# Substitutions in a minibinder against a tail assembly chaperone

The target was a tail assembly chaperone from Ktedonobacteraceae.

Target sequence: MSEQFLFDDFFVAQDASDEGELIEVEINDRLVPVYIKRGLSFEDKAAAKAVGVKQRVKPNGEVEIVSMDEAAFAVELLYRCIVSWPFVYSSGRKVPVSRENIRLMLSEGAEAVAQVLLQRINKKREAKQPFTTPSE

Starting binder sequence: SLKRRYLKRANYLIRKKRDKLSEEKRKEAEEIKEQIKNAKSDDEIYELKRKLHNVLGVISAFGKPTKKEREERSKAILEFFDADDSNN

Predicted structure:
């Protein structure tokens, strides 16, 4: 085998050091620092749409929205949006940002992060900035 | 009581955020805290708490949305995604 298909030759490297934008969220009466992506990629948005919107292709090729699964949409959206969170197990190990752990998060936490996205929607309509920069 | 609990929470949040706030924002936060002390109804306290969170830059899911409200939010976000992608 004389041919090699290296990742760096075919893929776009991302800045692994970008910690995202800090938001401070009140969950269970505590102030929790969460880092979220500065902007969602097309792929992130498409993934959330695919999970949260059930679609059907009609015989004529048109796409019809059959239903909306807002819970699945929210979980995928949060999974794509959250860069890091400070939660730890009693052992001290970090709780990974995963779809399963997001489903286990207290609803007030999940709803608070979703409110950030709504606020950004209103702000984004006047500009092309995807998200606000971290405070400070 | 509701007022006492919210005042303890306000003190905590202002303390945690103090070094990240401008002097103007710190003064505004203290004024809102005084208004909570003088509030005459639970509805007034809830509104003042919301205003305090906005001044401090704290995000919370104040209130419990209905299923319909969650669906409407999801649709609004989807519409925004489609518009955002179409004209960049």
């Amino acid at each position: 085998m004389s041919e090699q298909f290296l990742f760096d030759d075919f893929f776009v490297a991302q800045d692994a050091s970008d910690e995202g934008e800090l938001i401070e969220v009140e969950i269970n009466d505590r102030l929790v620092p969460v880092y979220i992506k500065r902007g969602l990629s097309f792929e992130d948005k498409a993934a959330a749409k695919a999970v949260g919107v059930k679609q059907r292709v009609k015989p004529n090729g048109e796409v019809e929205i059959v239903s909306m699964d807002e819970a699945a949409f929210a979980v995928e959206l949060l999974y794509r949006c959250i860069v890091s969170w400070p939660f730890v197990y009693s052992s001290g190990r970090k709780v990974p940002v995963s779809r399963e752990n997001i489903r286990l998060m207290l609803s007030e936490g999940a709803e608070a992060v979703a409110q950030v996205l709504l606020q950004r929607i209103n702000k984004k309509r006047e500009a092309k900035q995807p998200f606000t920069t971290p405070s400070e | 009581s509701l007022k006492r609990r919210y005042l303890k929470r306000a003190n905590y949040l202002i303390r945690k955020k103090r070094d990240k706030l401008s002097e103007e924002k710190r003064k505004e936060a203290e004024e809102i805290k005084e208004q909570i002390k003088n509030a005459k109804s639970d509805d007034e306290i809830y509104e003042l708490k919301r205003k305090l969170h906005n001044v401090l830059g704290v995000i919370s899911a104040f209130g419990k949305p209905t299923k319909k409200e969650r669906e409407e939010r999801s649709k609004a976000i989807l519409e925004f995604f489609d518009a955002d992608d179409s004209n960049n």

Every structure and effect on binding reported here was computed, not measured.

## Lys49→Gln/Phe62→Ile

What the binder substitutions Lys49→Gln/Phe62→Ile produced was essentially unaltered predicted binding. Binder Lys49 had only grazed target Glu26, and glutamine made no lasting contact. Neither residue at position 62 engaged the target steadily, so little was at stake. The starting design remained the running best.

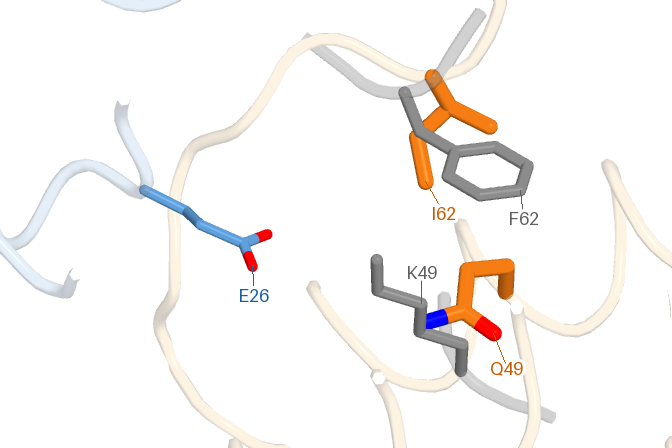
Lys49→Gln/Phe62→Ile with target Glu26, showing old side chains in gray, new ones in orange and target residues in blue. Here and below, any dashes link polar atoms that lie close in one sampled model; the description keeps to bonds found in a majority of the models.

## Arg9→Tyr/Lys20→Arg/Lys49→Leu

I'd call Arg9→Tyr/Lys20→Arg/Lys49→Leu a heavy loser for predicted binding, and it was discarded. Binder Arg9 and Lys20 had formed salt bridges with target Glu26 and Glu24, respectively. Removing a positive charge beside this acidic stretch may have hurt, but the mutant could not be placed reliably, leaving its contacts unknown.

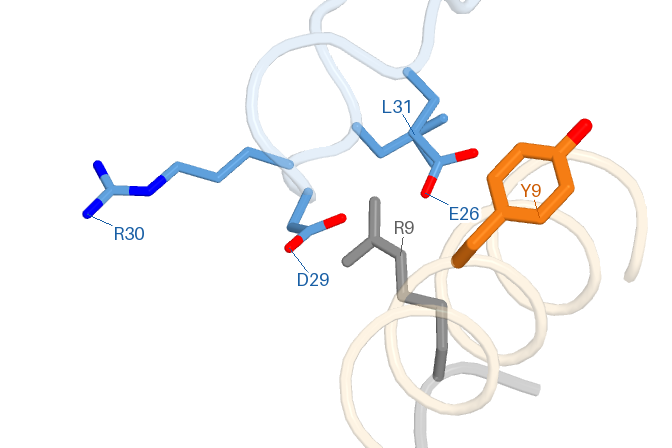
Arg9→Tyr, overlaid on the earlier design's pose, with target Glu26, Asp29, Arg30 and Leu31.

## Asn54→Asp/Phe80→Asp

Relative to the running best, Asn54→Asp/Phe80→Asp made the modelled interaction stronger, and both substitutions were carried forward. Binder Phe80 had rested against target Ile121 and Lys124. Aspartate kept the Ile121 contact and formed a salt bridge with Lys124. Position 54 had no stable contact either way, so the charge pair seemed the likelier cause, though it was not tested alone.

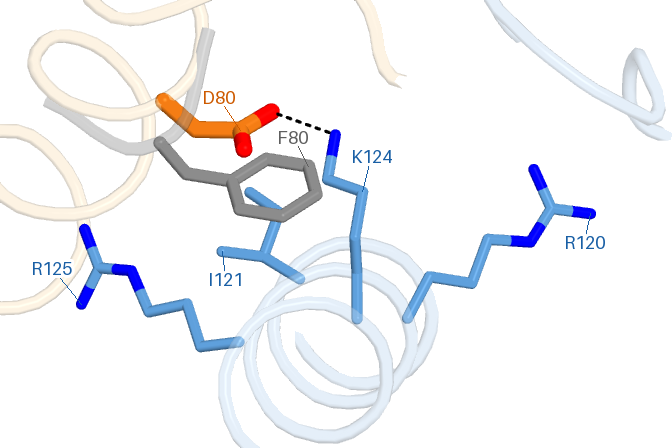
Phe80→Asp with target Arg120, Ile121, Lys124 and Arg125.

## Arg9→Lys/Ile59→Val

The Arg9→Lys/Ile59→Val mutant was predicted to bind better and became the running best. Lysine moved the salt bridge at binder position 9 from target Glu26 to Asp29. Like isoleucine, Val59 made backbone hydrogen bonds with target Glu24 and Glu26 and nestled against Val25, Ala112 and Val116. Binder Tyr12 also gained contacts with target Arg30 and the Leu31 backbone. Neither substitution could be credited separately.

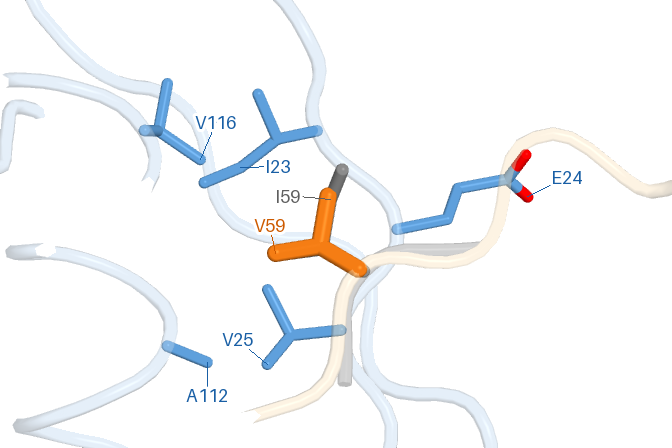
Ile59→Val with target Glu24, Val25, Ala112 and Val116.

## Lys75→Glu/Asp80→Asn

The computed verdict on Lys75→Glu/Asp80→Asn was detrimental, so it was dropped. Binder Glu75 leaned on target Met68, which lysine had only brushed. Asn80 still touched target Ile121 but lost the salt bridge to Lys124. Since asparagine resembles aspartate in size, this suggested that the charge mattered.

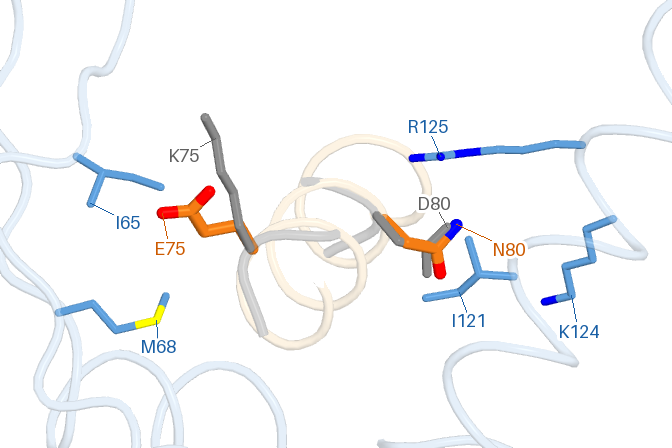
Lys75→Glu/Asp80→Asn with target Ile65, Met68, Ile121 and Lys124.

## Leu13→Met/Arg70→Leu

What Leu13→Met/Arg70→Leu produced was weaker predicted binding, and the running best stood. Binder Met13 lost leucine's contact with target Leu31. Binder Arg70 had lain against target Glu111, whereas leucine scarcely reached Glu111 or Glu70. A hydrophobic side chain probably suited these acidic neighbours poorly, although either substitution could have been responsible.

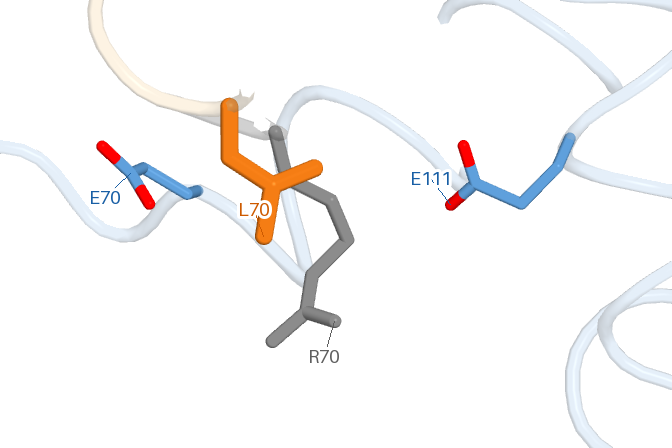
Arg70→Leu with target Glu70 and Glu111.

## Val59→Ser/Ala61→Lys/Asp84→Gln

I'd call Val59→Ser/Ala61→Lys/Asp84→Gln a loser by a wide margin in predicted binding, and it was rejected. Binder Ser59 kept the backbone pairing but gave up hydrophobic contact with target Val25 and Val116. Position 61 shifted from target Glu108 to Glu111. Gln84 traded salt bridges with target Lys45 and Lys124 for hydrogen bonding to Lys45. Lost packing and lost charge pairing plausibly added up.

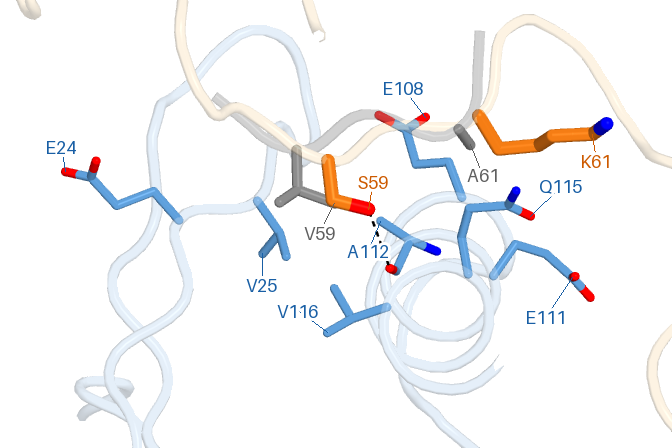
Val59→Ser/Ala61→Lys with target Val25, Glu108, Glu111, Ala112 and Val116.

## Lys9→Tyr/Val59→Lys

Relative to the running best, Lys9→Tyr/Val59→Lys weakened the modelled interaction and was not kept. Binder Tyr9 hydrogen-bonded to target Glu26 but could not form lysine's salt bridge with Asp29. Binder Lys59 preserved the backbone pairing yet lost target Ala112, and its charge was probably unwelcome beside Val25 and Val116.

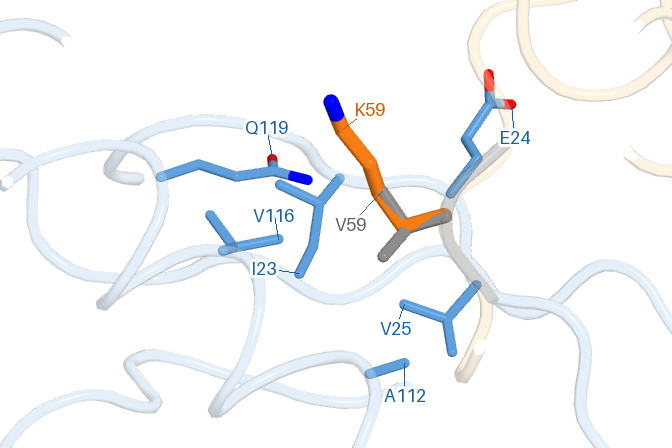
Val59→Lys with target Glu24, Val25, Ala112 and Val116.

## Glu71→Ala/Arg73→Lys

The Glu71→Ala/Arg73→Lys mutant was predicted to bind worse and was set aside. Binder position 71 touched target Glu70 before and after. Lys73 retained the salt bridge to target Glu111 and contact with Leu118, but lost Ala114. Nearby, binder Arg70 lost its packing against target Glu111. Positive charge alone may not have replaced arginine's reach and shape.

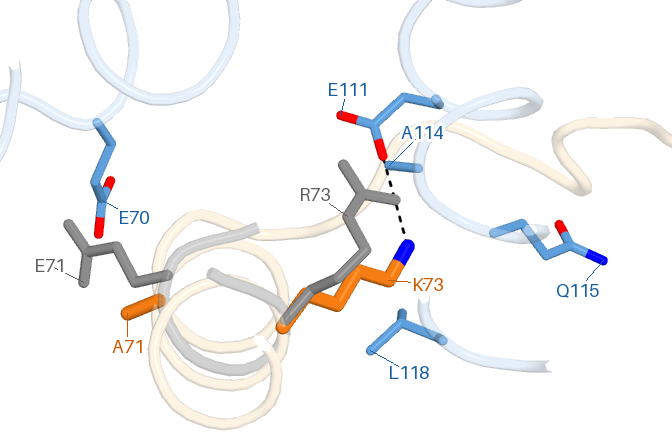
Glu71→Ala/Arg73→Lys with target Glu70, Glu111, Ala114 and Leu118.

## Arg73→Gln/Asp80→Ser

For Arg73→Gln/Asp80→Ser, the computed verdict was detrimental, leaving the running best unchanged. Binder Gln73 kept target Leu118 but lost Ala114 and the Glu111 salt bridge. Ser80 kept target Ile121 but lost the Lys124 salt bridge. Neutral polar groups appeared to be poor replacements for these charges.

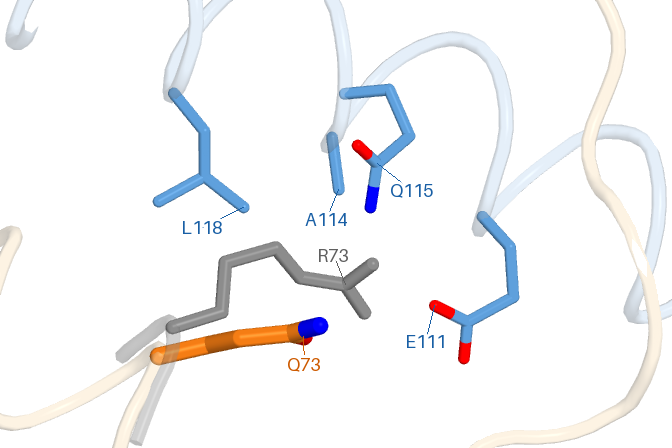
Arg73→Gln with target Glu111, Ala114, Gln115 and Leu118.

## Lys9→His/Ala61→His/Arg70→His

What Lys9→His/Ala61→His/Arg70→His produced was weaker expected binding, so none was retained. Binder His9 still touched target Asp29, but without a salt bridge, consistent with histidine being mostly uncharged. His61 met target Glu111 and Ala112 instead of Glu108, and His70 hydrogen-bonded to Glu111. These new contacts apparently did not repay the losses.

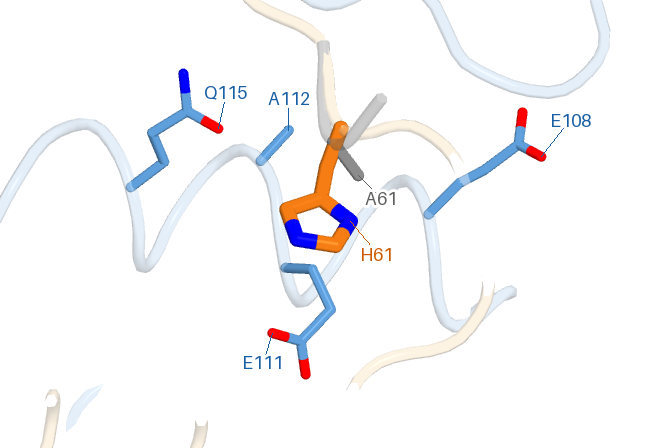
Ala61→His with target Glu108, Glu111, Ala112 and Gln115.

## Lys9→Leu/Tyr12→Arg/Asp85→Glu

I'd call Lys9→Leu/Tyr12→Arg/Asp85→Glu a loser for predicted binding, and it went no further. Binder Leu9 forfeited the salt bridge to target Asp29. Arg12 bonded to the Asp29 backbone, abandoning tyrosine's contacts with target Arg30 and Leu31. Glu85 preserved the salt bridge to target Lys49 and added contact with Phe42, making positions 9 and 12 the likelier culprits.

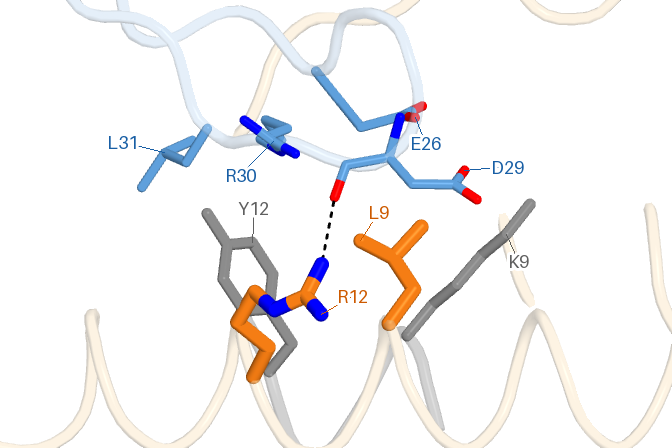
Lys9→Leu/Tyr12→Arg with target Glu26, Asp29, Arg30 and Leu31.

## Gly57→Gln/Asp80→Val/Asn87→Glu

Relative to the running best, Gly57→Gln/Asp80→Val/Asn87→Glu made the predicted interaction far weaker and was discarded. No trustworthy arrangement of the complex emerged to explain why. Valine removed the charge that had paired with target Lys124, and replacing binder Gly57, which had skimmed target Glu24, may have strained its loop. Binder Asn87 had made no consistent contact.

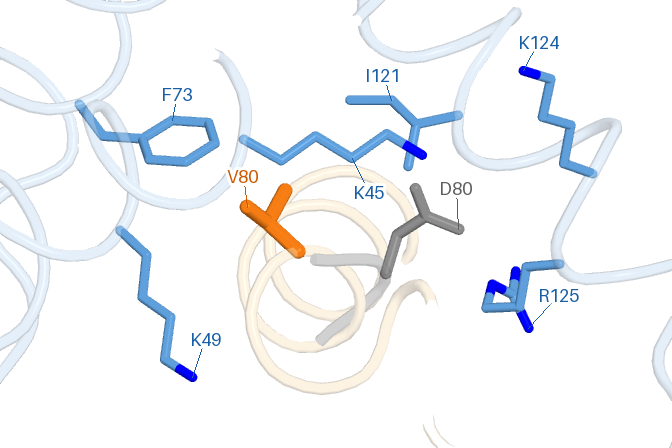
Asp80→Val with target Lys45, Ile121, Lys124 and Arg125.

## His53→Asn/Phe62→Ile/Glu69→Asp

The His53→Asn/Phe62→Ile/Glu69→Asp mutant was predicted to bind better, and all three substitutions joined the running best. Binder Asn53 gave up histidine's contact with target Glu26, while binder Ser60 settled against that glutamate. Positions 62 and 69 had no regular target partner before or after. The contacts did not clearly explain the gain.

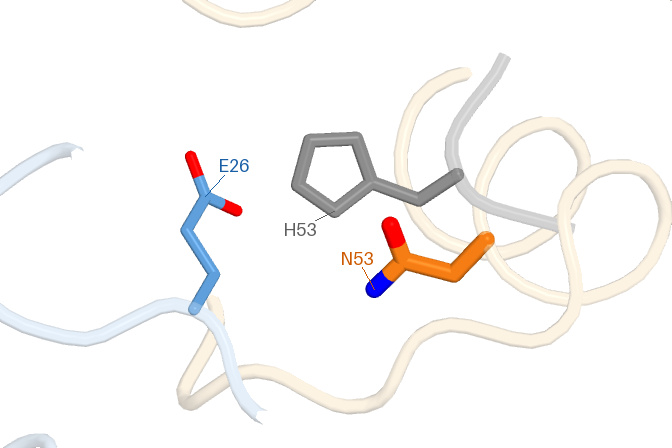
His53→Asn with target Glu26.

## Ala61→Ser/Leu78→Met

The computed verdict on Ala61→Ser/Leu78→Met was inconsequential, so the running best stayed. Binder Ser61 touched target Glu108 as alanine had. Met78 kept target Lys49, Val53 and Met68 while exchanging Ile65 for Phe73, suggesting that this patch accepted either hydrophobic side chain.

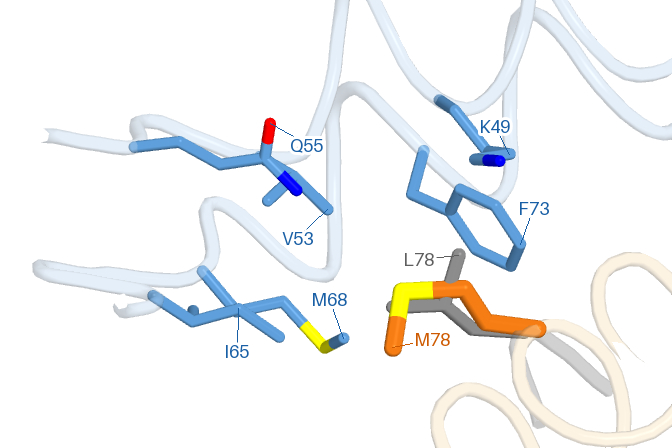
Leu78→Met with target Lys49, Val53, Ile65, Met68 and Phe73.

## Leu13→Phe/Arg73→Leu/Phe81→Ser

What Leu13→Phe/Arg73→Leu/Phe81→Ser produced was weaker modelled binding, and it was rejected. Binder Phe13 reached beyond target Leu31 to Glu26, Asp29 and Arg30, but Leu73 lost the salt bridge to target Glu111. Binder Phe81 had sat among target Leu40, Lys45, Lys49, Phe73 and Leu77, whereas serine merely brushed Lys49. Vacating that pocket probably contributed to the loss.

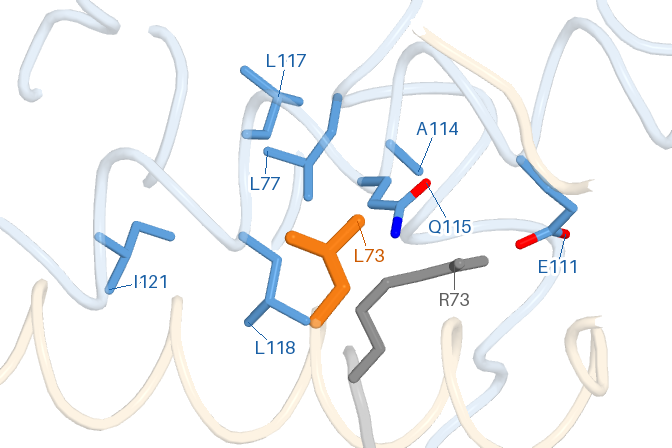
Arg73→Leu with target Glu111, Ala114 and Leu118.

## The overall best design

The best design carried Arg9→Lys/His53→Asn/Asn54→Asp/Ile59→Val/Phe62→Ile/Glu69→Asp/Phe80→Asp and was predicted to bind far better than the start, with a confidently modelled interface.

Final binder sequence: SLKRRYLKKANYLIRKKRDKLSEEKRKEAEEIKEQIKNAKSDDEIYELKRKLNDVLGVVSAIGKPTKKDREERSKAILEDFDADDSNN

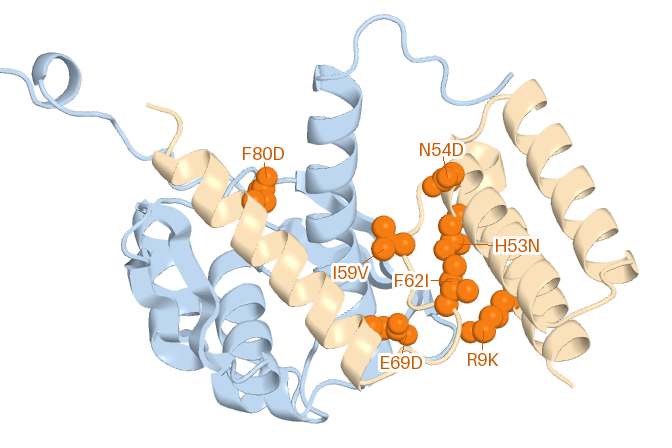
The final complex, with the target pale blue, the binder pale orange and side chains that differ from the start as orange spheres.

## What this target wants from a binder

Because substitutions always came in groups, preferences at single positions remained inferences. In the binder's first helix, the predictions favored a positive residue at 9 facing target Glu26 and Asp29, with Tyr12 and Leu13 beside target Leu31. In the contacting loop, they favored a branched hydrophobic residue at 59, its backbone paired with the target strand, and a small residue at 61.

In the binder's fourth helix, they favored hydrophobic packing flanked by complementary charges. Binder Ile77, Leu78 (or methionine) and Phe81 covered the patch around target Met68, Phe73 and Leu77. Binder Arg70 and Arg73 faced target Glu111, while aspartates at 80, 82, 84 and 85 met target Lys45, Lys49 and Lys124, although binder positions 77 and 82 were never varied.

The predictions argued against neutralizing binder positions 9, 80 or 84, replacing Arg70 or Arg73, putting a polar or charged side chain at 59 or a bulky one at 61, and shrinking Phe81.